Designing a minibinder against a Planctomycetia Hpt domain

The site on this Hpt domain-containing protein from Planctomycetia poses a problem of mixed chemistry. Leucine, isoleucine and phenylalanine side chains lie among arginines, a lysine and asparagines, so a binder must cover greasy surface while accommodating the charged and polar groups beside it. Nothing here comes from a binding experiment: every structure and every effect is a prediction.

Target sequence: MNLQTQDQMADVLDVEDLLARCLGNVEFAQRILAKFEQRCDEDLEELEKAVFGSDSDSVARLAHRLKGASANASASRLQKHASEIERAARNRSLDGVPASLESLKEEWKRFRQAVSLFGPATERSEQSA

Starting binder, 63 residues: MSRRRRNPEEILEELREKIDELSDEIKELFKSILERLKRRGPSEEELSFLLRLVYFYLDIPYF

The binder presents two helices. Helix 2 runs across the target's L23, N25, E27, F28 and R31, while helix 3 meets the target's R21, F28, I32, K35, F36 and R39. Each mutant is made from the running best and compared with it. Substitutions always refer to the binder.

1. F49W enlarges a helix 3 ring that rests against the target's R21. Predicted binding is improved, and the mutant becomes the running best. The tryptophan keeps R21, reaches the target's I32 and hydrogen bonds to the backbone of its N72. The indole probably suits this spot because it offers both a broader nonpolar face and an NH donor. Elsewhere, the binder's F56 and Y57 gain hydrogen bonds, while its I33 loses target N25 and its D59 loses a salt bridge to target K35.

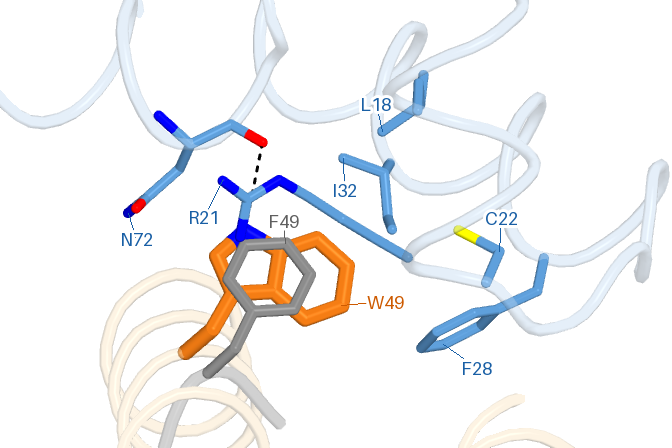
F49W, with the old side chain in gray, the new one in orange and target residues, including R21, I32 and N72, in blue. These views use one predicted model apiece and draw its polar contacts as dashes; a bond that most other predictions lack is treated as absent in the text.

2. L53I, Y57F and D59G arrive together. L53 lies against the target's F28 and I32, Y57 touches its K35 and hydrogen bonds to the backbone of its R31, and D59, in the loop after helix 3, pairs with its R39. The mutant scores above the running best, and all three substitutions are carried forward. I53 meets target I32 and N72, F57 covers R31, I32 and K35, and G59 only grazes R39; the binder's W49 also gains target F28. Better nonpolar packing may outweigh the lost polar bonds, but no single substitution can be credited.

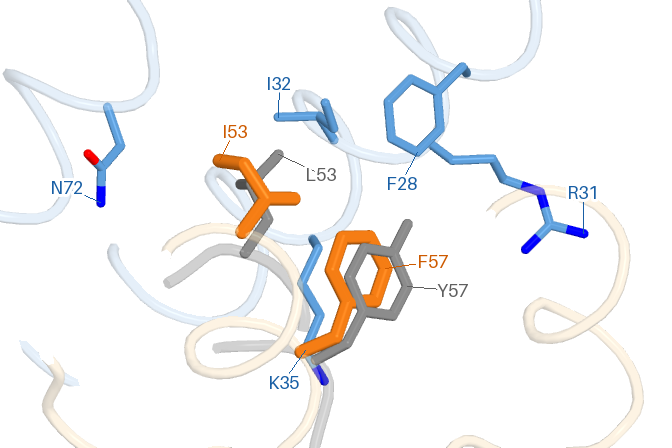
L53I and Y57F beside target F28, R31, I32, K35 and N72.

3. R52F replaces a helix 3 arginine that hydrogen bonds to the target's N72. Predicted binding is essentially unchanged, so the arginine stays. The ring sits against target A69 and N72, while the binder's I53 loses N72. The new packing may simply offset what is given up.

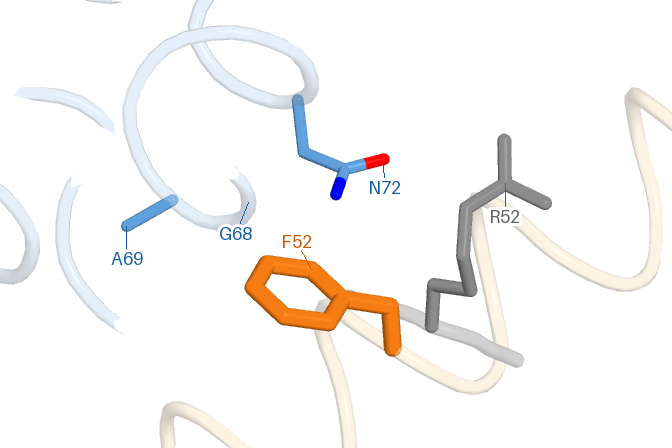
R52F near target G68, A69 and N72.

4. L29M alters a helix 2 leucine that touches the target's E27 and F28. The substitution is predicted to be tolerated, without benefit, and is not kept. Methionine retains both neighbors and extends to target R31, but that extra reach toward a flexible, charged side chain seems worth little.

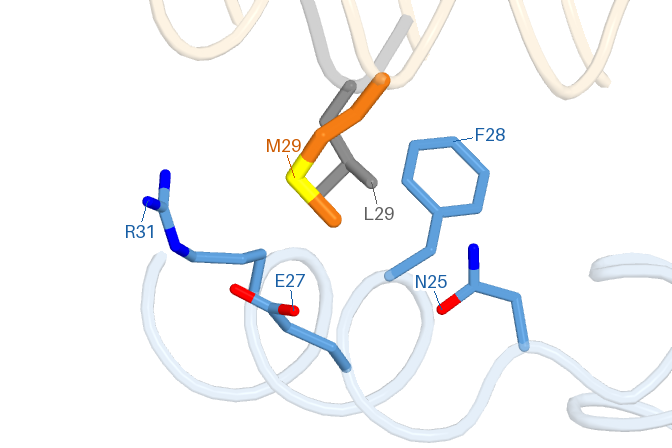
L29M with target N25, E27, F28 and R31.

5. R36F changes a helix 2 arginine that lies along the target's loop residue L23 and hydrogen bonds to its backbone. This is expected to hurt, and the running best stands. The phenylalanine still touches L23 but makes no hydrogen bond, and the binder's I26 loses target R31. A rigid, hydrophobic ring may be a poor match for this loop, though the contacts do not settle the cause.

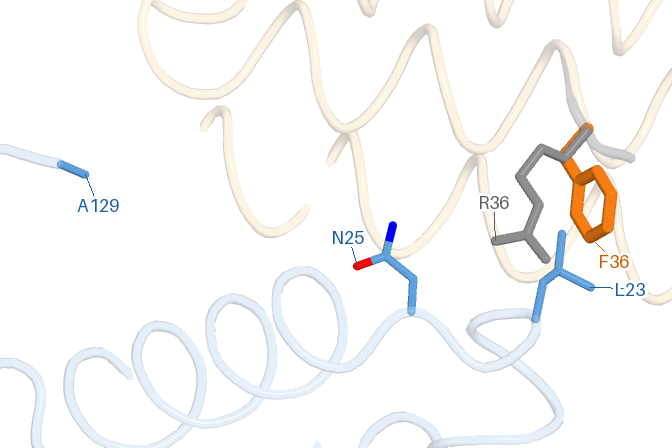
R36F beside target L23 and N25.

6. F56M swaps out a helix 3 ring that contacts the target's K35, F36, R39 and A69 and has a backbone hydrogen bond with R39. The change is predicted to be advantageous and joins the running best. Methionine keeps K35, F36 and the hydrogen bond, gives up R39 packing and A69, and picks up target I32; the binder's I53 loses N72. A slim, flexible chain probably settles between I32 and F36 more easily than a ring does.

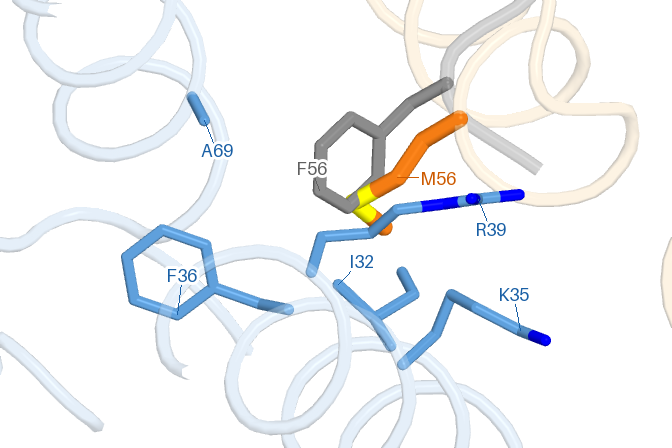
F56M among target I32, K35, F36, R39 and A69.

7. F30Q puts an amide in place of the helix 2 ring that meets the target's F28. Predicted binding is reduced, and the phenylalanine is retained. Glutamine still touches F28, and the binder's I26 and I53 now reach it too. Those additions evidently do not compensate, which suggests that F28 prefers a wholly nonpolar partner at this position.

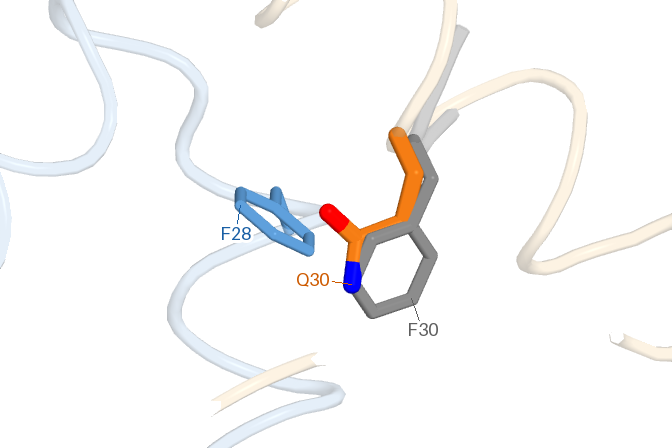
F30Q against target F28.

8. F63D changes the binder's last residue, which has no persistent contact with the target. The mutant scores level with the running best and is set aside. Aspartate finds no lasting partner either, presumably why even so drastic a change in chemistry goes unnoticed.

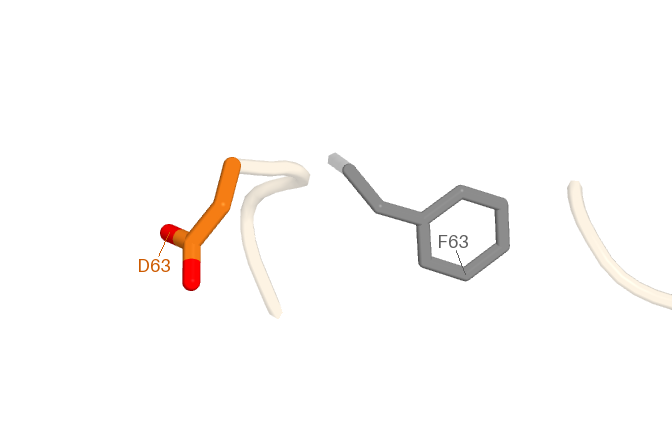
F63D, with no target residue near enough to be drawn.

9. I26D introduces a negative charge in helix 2, where the isoleucine only brushes the target's R31. Predicted binding is about the same, so I26 remains. The aspartate does form a salt bridge with R31. That arginine already pairs with the binder's E25, however, and another bridge may barely repay the cost of taking water from the charges.

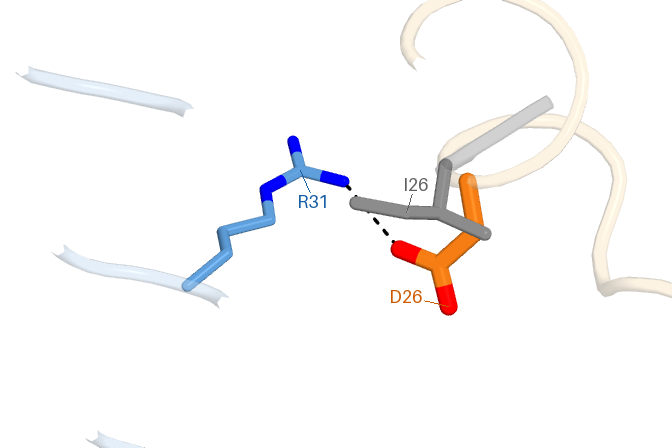
I26D next to target R31.

10. L37M replaces a helix 2 leucine that leans on the target's L23. It is expected neither to help nor to hurt and is not adopted. Methionine makes only glancing contact with target R21 and L23, so a close fit here appears to matter little.

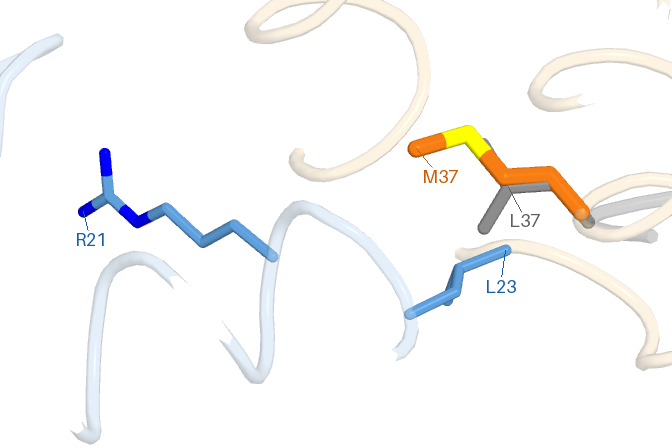
L37M near target R21 and L23.

11. R36Q returns to the arginine that touches the target's L23 and bonds to its backbone. The substitution is predicted to be tolerated, and the running best is left as it is. Glutamine loses the hydrogen bond and scarcely reaches L23. Loss of that bond alone is therefore unlikely to explain the R36F result, which points more toward the ring itself.

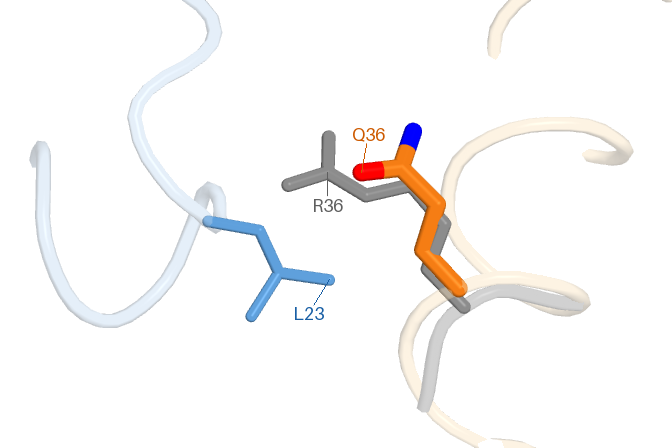
R36Q beside target L23.

12. F30E, I53W and M56Y are made at once. F30 contacts the target's F28, I53 its I32, and M56 its I32, K35 and F36, with a backbone hydrogen bond to R39. The combination is predicted to be severely damaging and is discarded. The binder shifts on the target, and E30 has no stable contact. W53 spreads over target I32, F36, N72 and A73, while Y56 moves out toward R39, D43, R65 and A69, keeping F36 and hydrogen bonding with D43 and R65. The binder's W49 loses target I32, its F57 loses target R31, and its R52 comes close to the like charge of target R21. The large rings may pry helix 3 from its seat while the glutamate abandons F28, but their shares of the damage cannot be separated.

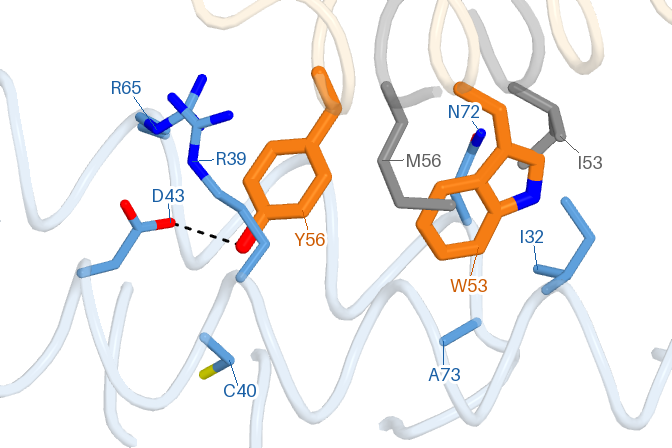
I53W and M56Y among target I32, R39, D43, R65, N72 and A73.

13. R52Q shortens and neutralizes the arginine that both touches and hydrogen bonds to the target's N72. Predicted binding is effectively unchanged, and R52 is kept. Glutamine reproduces both interactions. Taken with R52F, this suggests that the position needs neither the charge nor the hydrogen bond, at least while something lies against N72.

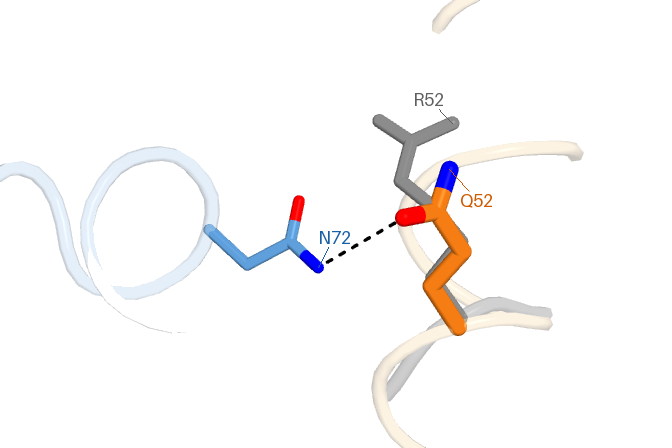
R52Q with target N72.

14. F30Y adds a hydroxyl to the ring that contacts the target's F28. The mutant scores below the running best and is dropped. Tyrosine still meets F28, but the binder's W49 trades that residue for target L18. Aromatic character is apparently not enough: as with glutamine, a polar group here may disturb the nonpolar packing around F28.

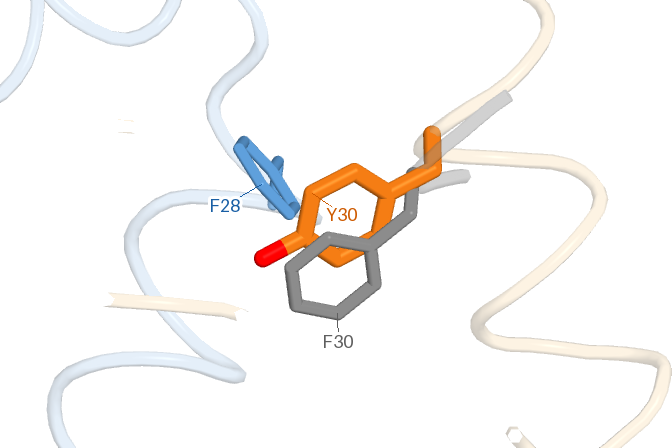
F30Y against target F28.

15. I33M lengthens a helix 2 side chain that sits on the target's N25 and F28. No real change in binding is predicted, and the isoleucine stays. Methionine holds both and adds target C22 and L23. The wider coverage may be cancelled by the cost of ordering a more flexible chain.

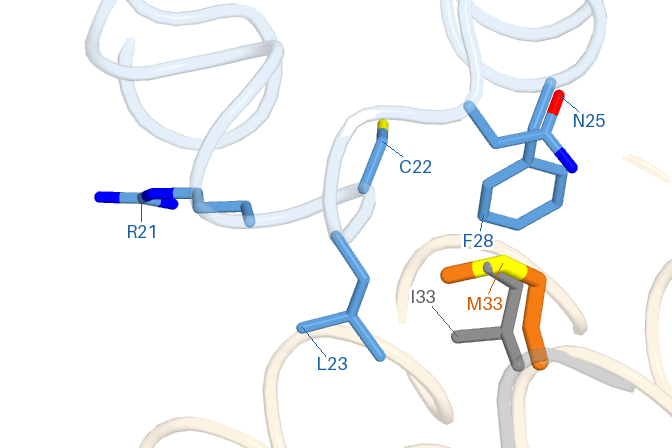
I33M among target C22, L23, N25 and F28.

16. L37I moves the branch point of the leucine that rests on the target's L23. The mutant scores about the same as the running best and is not carried forward. Isoleucine only skims L23, which, like L37M, implies that this contact is peripheral.

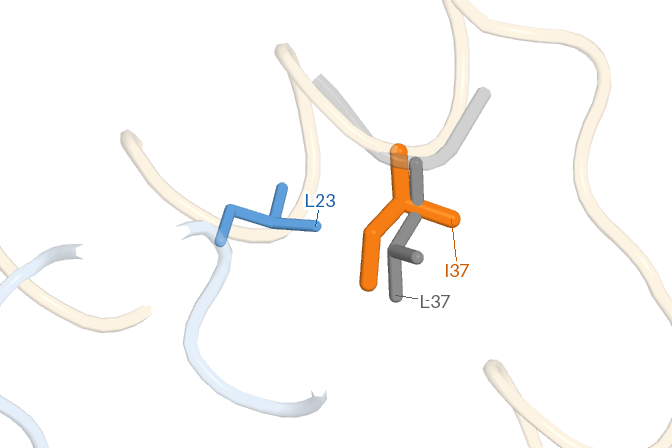
L37I near target L23.

17. R36E reverses the charge of the arginine that lies on the target's L23 and bonds to its backbone. Even this is predicted to be tolerated, though with no gain, so the arginine remains. Glutamate touches L23 without the hydrogen bond. Since positive, neutral and negative side chains fare alike and only phenylalanine falls behind, the position seems to favor a flexible polar residue of any charge.

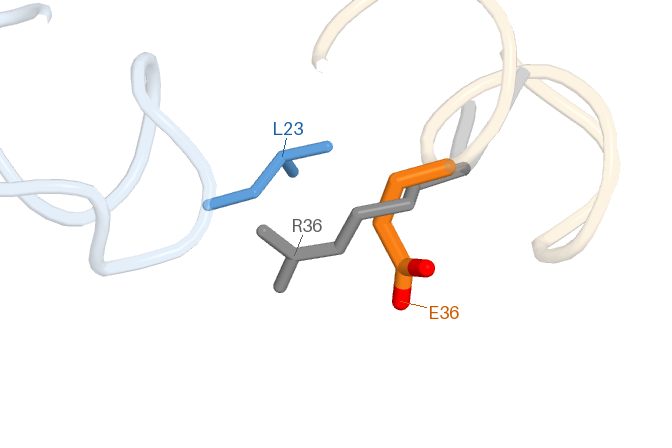
R36E beside target L23.

The best design overall is the mutant from trial 6, which carries F49W, L53I, Y57F, F56M and D59G. It scores far above the starting binder, and its interface is predicted with confidence.

Final binder: MSRRRRNPEEILEELREKIDELSDEIKELFKSILERLKRRGPSEEELSWLLRIVYMFLGIPYF

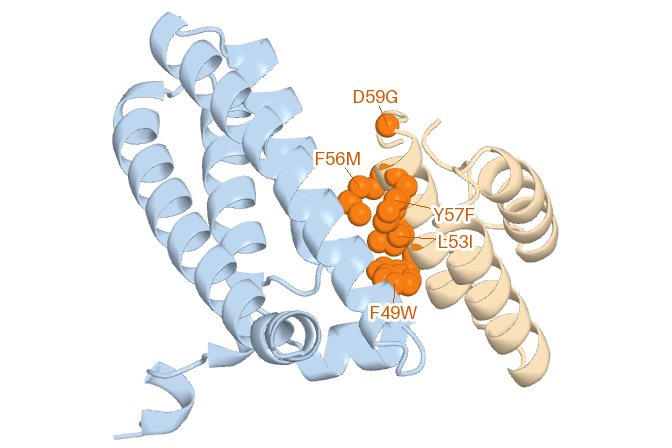
The final complex, with the target in pale blue, the binder in pale orange and the side chains that differ from the start as orange spheres.

The predictions favor a binder that covers the target's F28 and I32 with well-fitted nonpolar side chains. On helix 3, that means tryptophan at 49, spanning target R21, F28 and I32 and bonding to the backbone of N72, and a slender methionine at 56 against target I32, K35 and F36. I53 and F57 complete the cover over I32, although they are supported only as a set with G59. On helix 2, position 30 is best left as phenylalanine, with the binder's L29, I33 and L50 also surrounding target F28.

The edges are more forgiving. Binder position 36 accepts flexible polar residues, 37 accepts the aliphatic ones tried, and 52 takes polar or aromatic side chains, while an added salt bridge to target R31 brings no predicted gain. The predictions argue against polar groups at binder position 30, phenylalanine at 36, and the combination of bulky rings at 53 and 56 with a charge at 30. Throughout, the fit around the target's F28 and I32 appears to matter more than the number of residues touched.